The target is a DUF1579 domain-containing protein from an unclassified Acidobacteriota bacterium, and the sequence shown may be one domain of it.

Target sequence: MFSVQSLVILAIFWGQFPASGAAEARAHSWFGTWKLNPAKSTANPDSQVKRTTVKIEPWGEGLKVVYDMVGVRGGVTHMEWTGKFDGMDYPVQGVDFVLTHAYRRTGDRSYEITVKVDGSLAATASVVISPDGRTLTSVTTERNPQGRTLQTTSVYEKQ

Starting binder: MSLGFIFNKFEKALESGDKDALRKALKMWYQMTSYEPDFDVDDLDDEELEEFLEEMEEEYERYLS

Co-folded model of the target and the binder:
């Protein structure tokens, strides 16, 4: 006959696997569909863009990132990136110039993107997912023509 | 989203007077901002091209502020 201690051990084991197994299968907190929140982001006075959505999903041993932007005149920009967290340059599809992103994981809820245009460094972005998994914040660092460091913040909400 | 690399290309093209580089930079801007022009950038005359580039620079300057 099992002791009370044996039942406690089994309960602890069950408690270590949350009932929301879908949340654990999405333990990489950046997976999901993310919509730009302009009110929390660096102001972009360009009235041409109404909505930006980023979808991040598992893809083989890596990930696929799909960007959809909708302009006020009905224009659509659709970009796709497929690659790995290996620091290697992979092409962004959907634009008429050479654009590459390289992803490197920096923590359990964070990673860095190196952006190159025509093989030259254009920007780096530091991405952090909030502890509750509901907010993705990207801080992009680039230089303007005067050599000043510029930082912009893009805050996305999980859909 | 980084747009600064486009602004750098615009400034370089403006300093050199390279009209092909200006048109390319304008096309990149339209792609990255989802602007759907009802015209062909390659058909813009010099006055039209300069007007659109001025609008882009004003937009970016507001972004920097």
């Amino acid at each position: 006959m099992f002791s009370v201690q044996s039942l406690v051990i089994l309960a602890i084991f069950w408690g270590q696997f949350p009932a929301s197994g879908a949340a654990e299968a999405r333990a990489h907190s950046w997976f999901g569909t993310w919509k730009l929140n302009p009110a929390k982001s660096t102001a972009n006075p360009d009235s041409q863009v109404k909505r930006t959505t980023v979808k991040i999903e598992p893809w083989g041993e890596g990930l696929k990132v799909v960007y959809d932007m909708v302009g006020v005149r009905g224009g659509v920009t659709h970009m796709e990136w497929t690659g790995k967290f290996d620091g290697m340059d992979y092409p962004v599809q959907g634009v008429d110039f050479v654009l590459t992103h390289a992803y490197r994981r920096t923590g359990d809820r964070s990673y860095e993107i190196t952006v190159k245009v025509d093989g030259s460094l254009a920007a780096t972005a530091s991405v952090v997912i909030s502890p509750d998994g509901r907010t993705l914040t990207s801080v992009t660092t680039e230089r303007n023509p005067q050599g000043r460091t510029l930082q912009t913040t893009s805050v996305y909400e999980k859909q | 989203m980084s747009l600064g690399f486009i602004f750098n290309k615009f400034e370089k093209a403006l300093e050199s007077g390279d009209k092909d580089a200006l048109r390319k930079a304008l096309k990149m801007w339209y792609q990255m901002t989802s602007y759907e022009p009802d015209f062909d950038v390659d058909d813009l005359d010099d006055e039209e091209l300069e007007e659109f580039l001025e609008e882009m620079e004003e937009e970016y300057e507001r972004y920097l502020s």

The site consists mostly of strands and loops. The target offers nonpolar side chains such as M69, M79, F97, V115, V117 and A122, alongside polar and charged ones such as R73, D96, E142 and N144. The binder has 65 residues and three helices.

All structures and binding effects described here are computed, with none measured. Each design adds mutations to the best binder so far, called the template.

Problem 1. How do F5→R and N8→Q, both in helix 1, affect the binder?

Solution. The design ranks lower. F5 lies against target F97, V117 and A122, while N8 hydrogen-bonds to the backbone of target R143. The mutant cannot be placed reliably. A charge on that nonpolar patch is a plausible cause, but either mutation could be responsible.

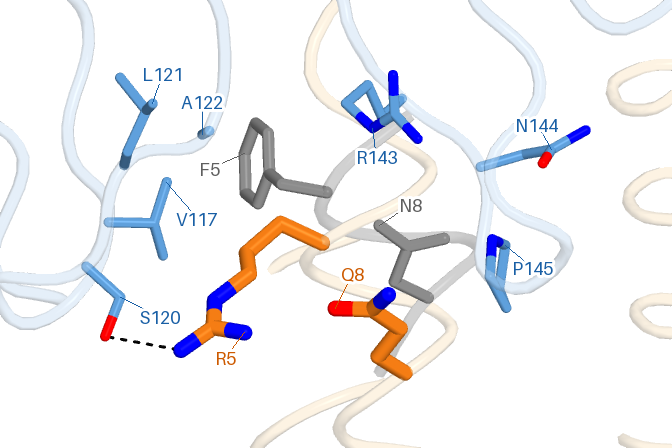
F5→R and N8→Q, with old side chains gray, new ones orange, and target residues including V117, A122, R143 and P145 blue. Only one of the repeated predictions is pictured each time, with dashes for its possible hydrogen bonds; the discussion ignores those that don't recur across predictions.

Problem 2. What follows from E59→I in helix 3?

Solution. Predicted binding is about the same, so the template stays. Position 59 moves from target P45 to D46, and binder R62 gains a salt bridge to D46. Binder Y35 loses its hydrogen bond to target R73, so gains and losses may cancel.

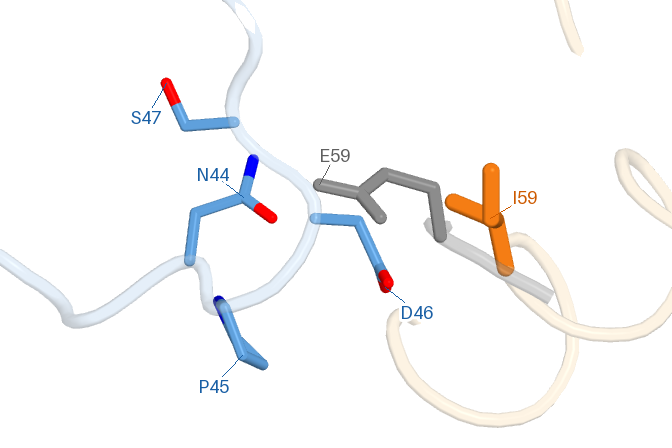
E59→I beside target P45 and D46.

Problem 3. How does S2→I, in the N-terminal loop, fare with E59→P?

Solution. The rank hardly changes, and neither is kept. I2 trades serine's hydrogen bond to target E142 for packing against F97, V115 and A122, while P59 meets target D46 and the binder shifts. Proline tends to disturb helices, which could offset a gain at position 2.

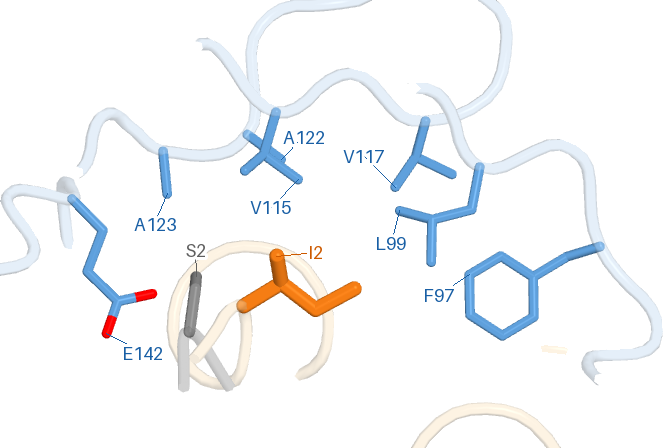
S2→I near target F97, V115, A122 and E142.

Problem 4. What do E11→K in helix 1 and Q31→N in helix 2 do?

Solution. They are expected to hurt. E11 rests on target P145, and Q31 hydrogen-bonds to target T77 and D96. The shorter asparagine may not reach D96, though with two mutations and no dependable model of the complex this is a guess.

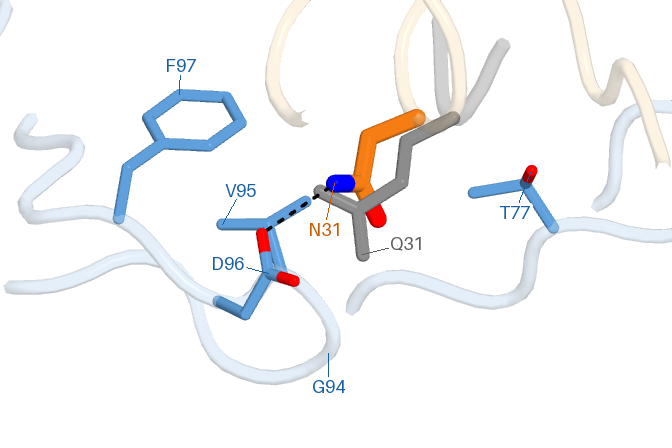
Q31→N near target T77, V95 and D96.

Problem 5. What happens with M28→S in helix 2 and E59→D?

Solution. The result is a poorer predicted binder, whose placement is uncertain. In the template, M28 covers target F97 and E59 touches target P45. A small polar serine probably covers the aromatic ring less well, although aspartate may share the blame.

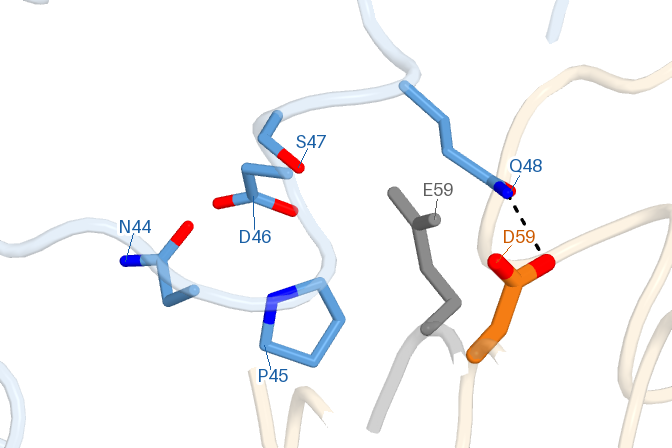
E59→D beside target P45, D46 and Q48.

Problem 6. How does a design with S34→A, in the loop after helix 2, and R62→K, in helix 3, compare?

Solution. It ranks higher and becomes the template. Serine's hydrogen bonds to target M69 and T77 disappear, while alanine keeps the packing against M69 and adds V76. These nonpolar neighbors may prefer a methyl group. Position 62 has no lasting target contact either way, making A34 the likelier, though unproven, cause.

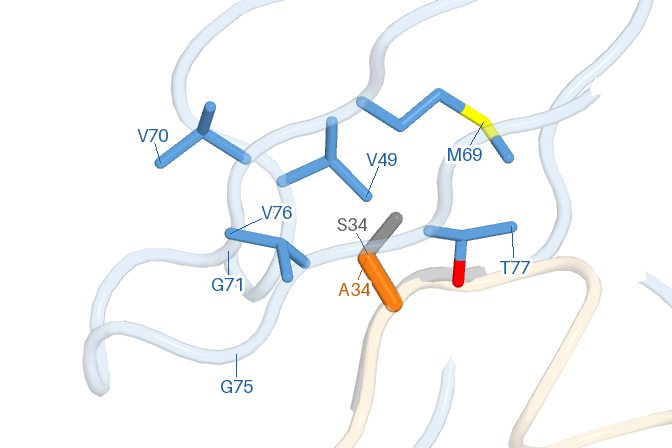
S34→A among target M69, V76 and T77.

Problem 7. What does S2→I do on its own in this template?

Solution. The design is predicted to bind better, and I2 is carried forward. It gives up the hydrogen bond to target E142 and settles against V115 and A122, plausibly burying nonpolar surface. The binder shifts, its F5 leaving target F97 and gaining S120. Proline may have masked this benefit earlier, though the template also differed.

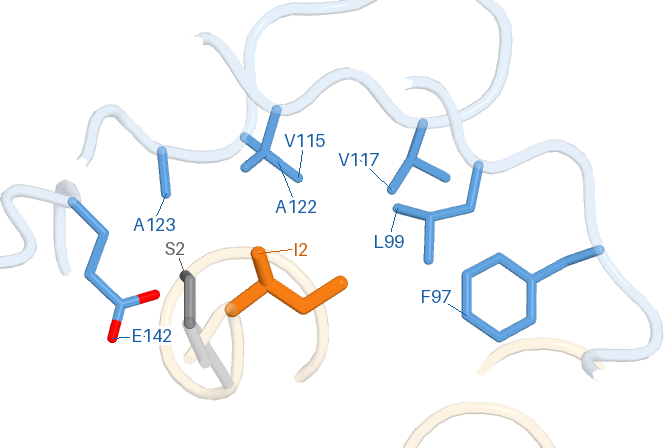
S2→I near target V115, A122 and E142.

Problem 8. What comes of M28→D with L64→T at the end of helix 3?

Solution. The design ranks far lower. D28 still meets target F97 and T64 still meets target L150, but both put polar groups against hydrocarbon. Binder Q31 also loses its packing against target D96. Stripping water from aspartate beside an aromatic ring is probably costly, but the two mutations are not separated.

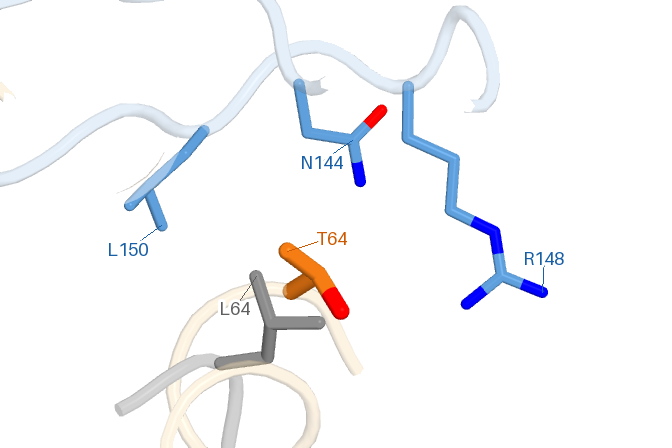
L64→T beside target R148 and L150.

Problem 9. How do the aromatic mutations I2→F and M28→Y fare?

Solution. Predicted binding is far worse. F2 adds target F97, L99 and V117 to its neighbors, and Y28 stays on F97. However, the binder shifts, and its F7 and Y63 lose target P145 and A43, respectively. The larger rings may crowd F97 and displace the rest of the interface.

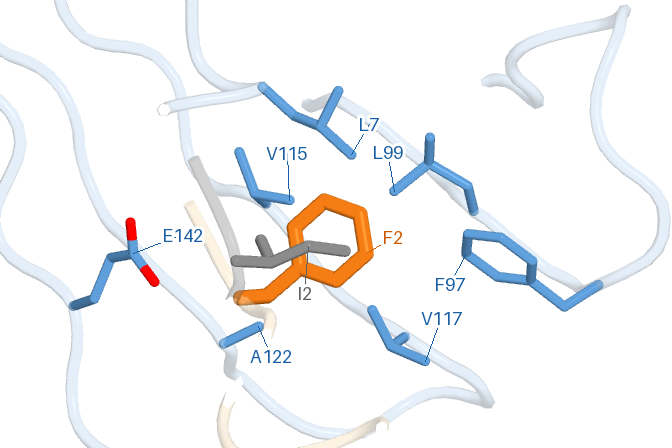
I2→F among target F97, L99, V115 and V117.

Problem 10. What is the effect of I2→T together with Y60→I in helix 3?

Solution. The pair is expected to hurt. T2 leaves target V115 and A122 for A123, T140 and E142. I60 loses the tyrosine's hold on target N144 and P145. Either loss of packing could account for the decline.

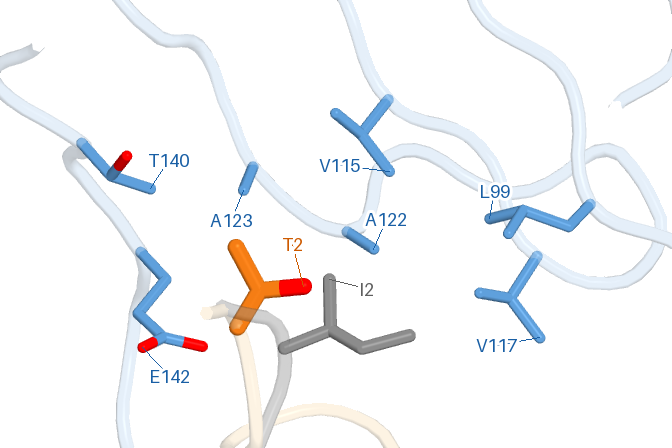
I2→T near target V115, A123, T140 and E142.

Problem 11. Where do G4→A in helix 1 and M32→F in helix 2 leave the design?

Solution. It ranks far below the template. A4 keeps the backbone hydrogen bond to target E142 and adds packing there. F32 retains target F97 but exchanges M79 for L99. This design alone cannot show which mutation matters.

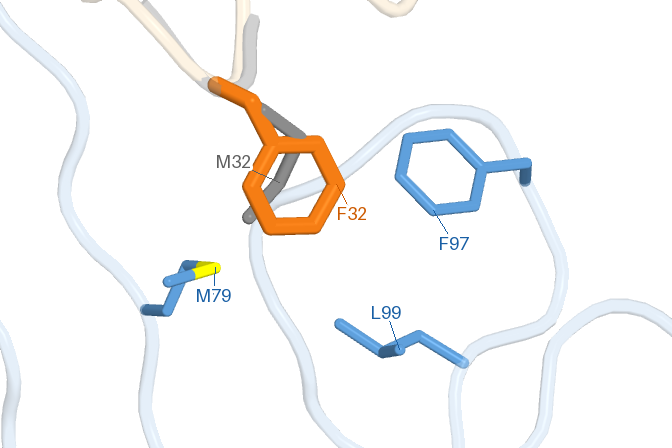
M32→F among target M79, F97 and L99.

Problem 12. What does M32→F do alone?

Solution. It gives a far poorer predicted binder, so it is enough to explain the previous result. Again target M79 is exchanged for L99, now with no contact changes elsewhere. Flexible methionine probably fits between target M79 and F97 in a way a rigid ring cannot.

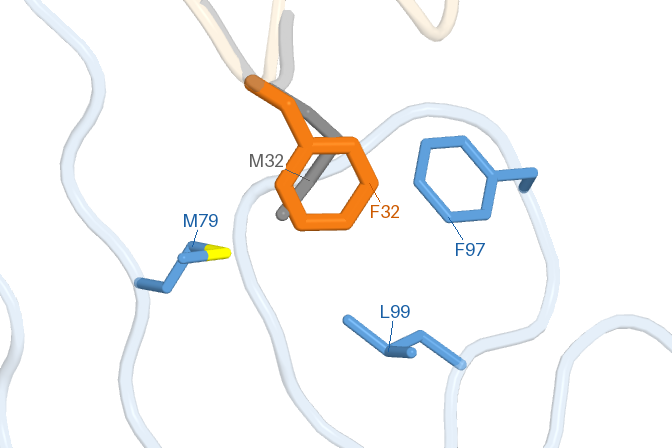
M32→F alone, beside target M79, F97 and L99.

Problem 13. How does E36→P, in the loop after helix 2, perform with E59→L?

Solution. The design is predicted to bind worse. P36 lies against target R73 and G75, where glutamate only grazes G75. L59, however, cannot make the hydrogen bond to target Q48 that E59 has in this template. That loss, or a stiffer loop, may outweigh the added packing.

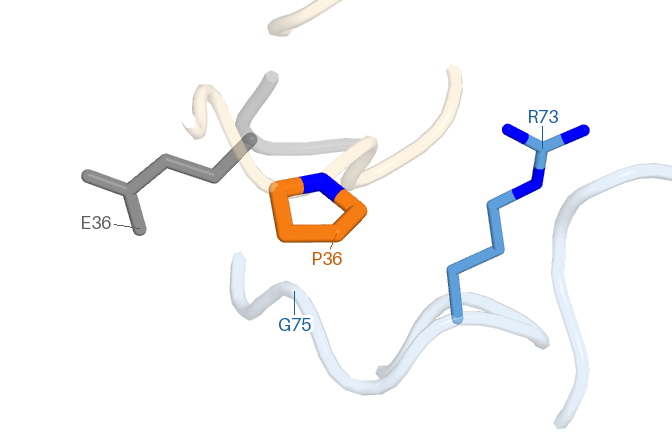
E36→P beside target R73 and G75.

Problem 14. What results from L3→I in helix 1 plus M32→Q?

Solution. The rank falls a long way. I3 gains a backbone hydrogen bond to target E142, while Q32 keeps target F97 but loses M79. Glutamine is flexible but polar. Although its effect is not isolated, both replacements of M32 lose M79, suggesting that this contact matters.

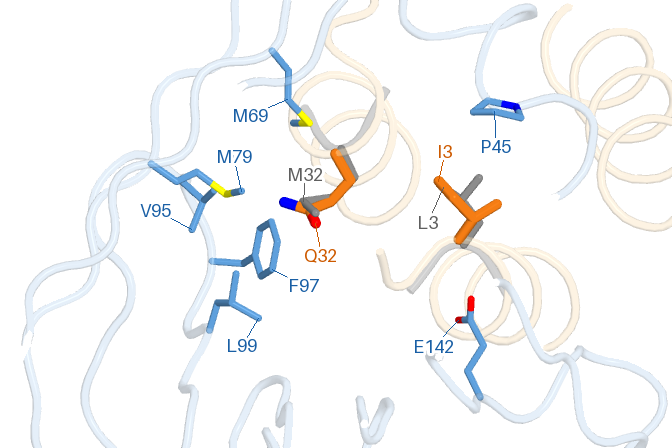
M32→Q and L3→I with target M79, F97 and E142.

Problem 15. What about T33→S at the end of helix 2 and Y35→L in the following loop?

Solution. Together they rank lower. Position 33 skims target Q48, V49 and G71 with either side chain. L35 moves from target R73 to Q48, and binder A34 loses target V76. An aromatic ring may suit arginine's flat charged group better than leucine does.

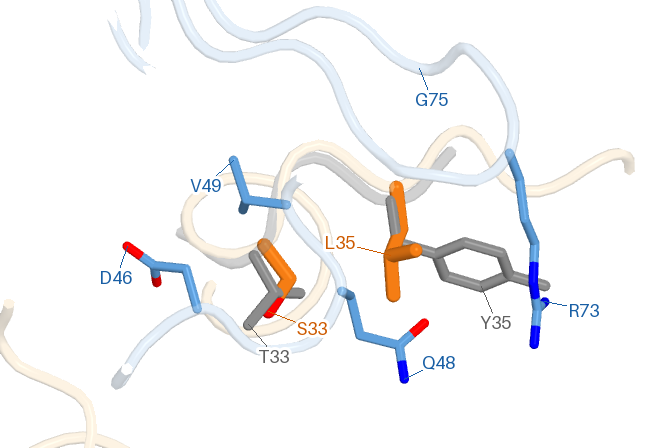
T33→S and Y35→L near target Q48, V49 and R73.

Problem 16. How do L3→D and E11→D in helix 1 change the prediction?

Solution. They are expected to hurt binding. D3 gains a backbone hydrogen bond to target E142, and position 11 still only brushes target P145. Repulsion may be involved, since D3 brings a negative charge near E142 and binder E59 now sits close to target D46.

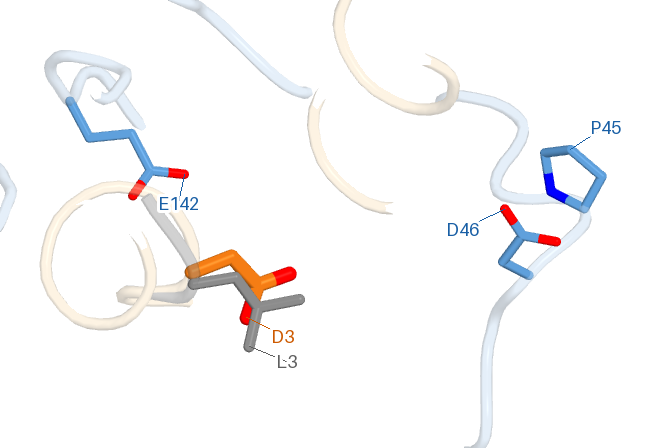
L3→D near target P45, D46 and E142.

Problem 17. How does the binder respond to F5→K and Y60→F?

Solution. It is predicted to bind worse. K5 keeps target V117 and A122 and hydrogen-bonds to S120 and the L121 backbone. F60, lacking tyrosine's hydroxyl, loses target N144 and P145, and binder L64 leaves target L150. The new polar bonds apparently do not repay the lost packing.

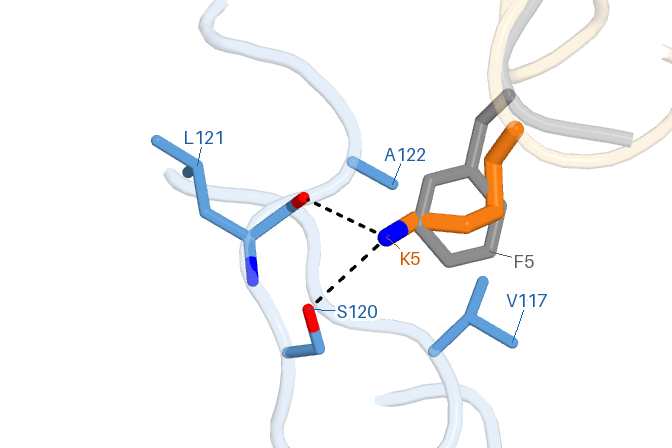
F5→K beside target V117, S120, L121 and A122.

Problem 18. Where does a design with F5→W and M28→V rank?

Solution. It ranks lower. W5 retains target V117 and A122 but drops S120 and L121, while V28 still touches target F97. Tryptophan may fit the patch less closely, and valine is shorter than methionine and less suited to a helix.

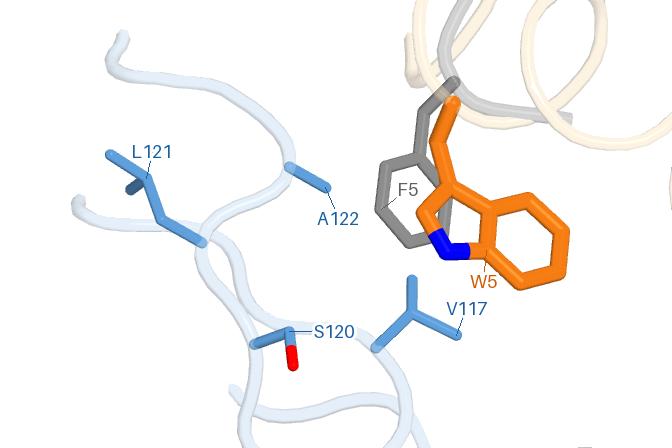
F5→W beside target V117, S120, L121 and A122.

Problem 19. What do N8→S in helix 1 and F52→R in helix 3 bring?

Solution. The design is a far better predicted binder and becomes the template. S8 hydrogen-bonds to target N144, replacing asparagine's packing against P145. Binder E36 and E59 gain contacts with target G75 and Q48, respectively, although I2 loses target A122 and F5 loses target S120. The smaller serine may let the binder seat differently. Position 52 has no persistent target contact before or after, but it could act through the fold, so neither mutation earns sole credit.

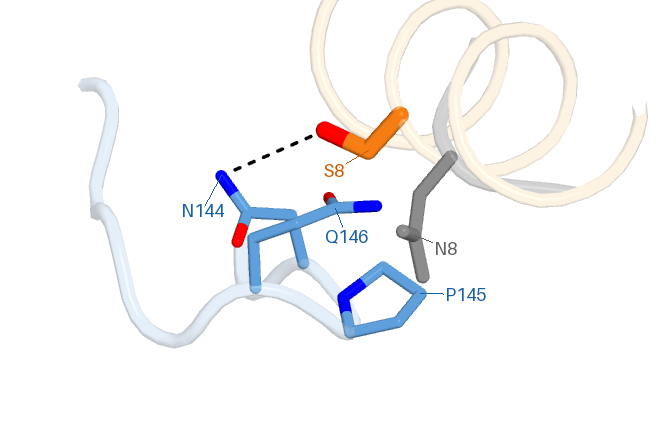
N8→S beside target N144, P145 and Q146.

This last design is the best overall and ranks far above the start, with a confidently modelled interface. It carries S2→I, N8→S, S34→A, F52→R and R62→K.

Final binder: MILGFIFSKFEKALESGDKDALRKALKMWYQMTAYEPDFDVDDLDDEELEERLEEMEEEYEKYLS

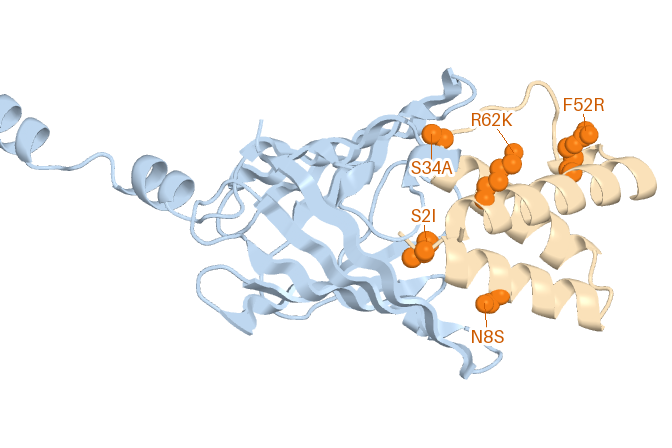
The final complex, with the target pale blue, the binder pale orange and side chains that differ from the start as orange spheres.

Against this target, the predictions favor nonpolar side chains of closely matched size. Binder M32, against target M79 and F97, has the clearest support. Isoleucine at position 2 helps on its own and ends up beside target F97, which M28 also covers. Paired mutations point, less firmly, to methionine at 28, phenylalanine at 5 against target V117 and A122, and alanine at 34 against target M69 and V76.

Around this core, the predictions favor glutamine at 31 and serine at 8, hydrogen-bonding to target D96 and N144, respectively. The binder's backbone at positions 3 to 5 holds target E142, while its Y35, Y63 and L64 rest on target R73, P45 and L150. The predictions argue against phenylalanine at 32 and, more tentatively, against polar groups on the nonpolar patches, extra rings around target F97, a shorter side chain at 31, and the loss of tyrosine at 35 or 60.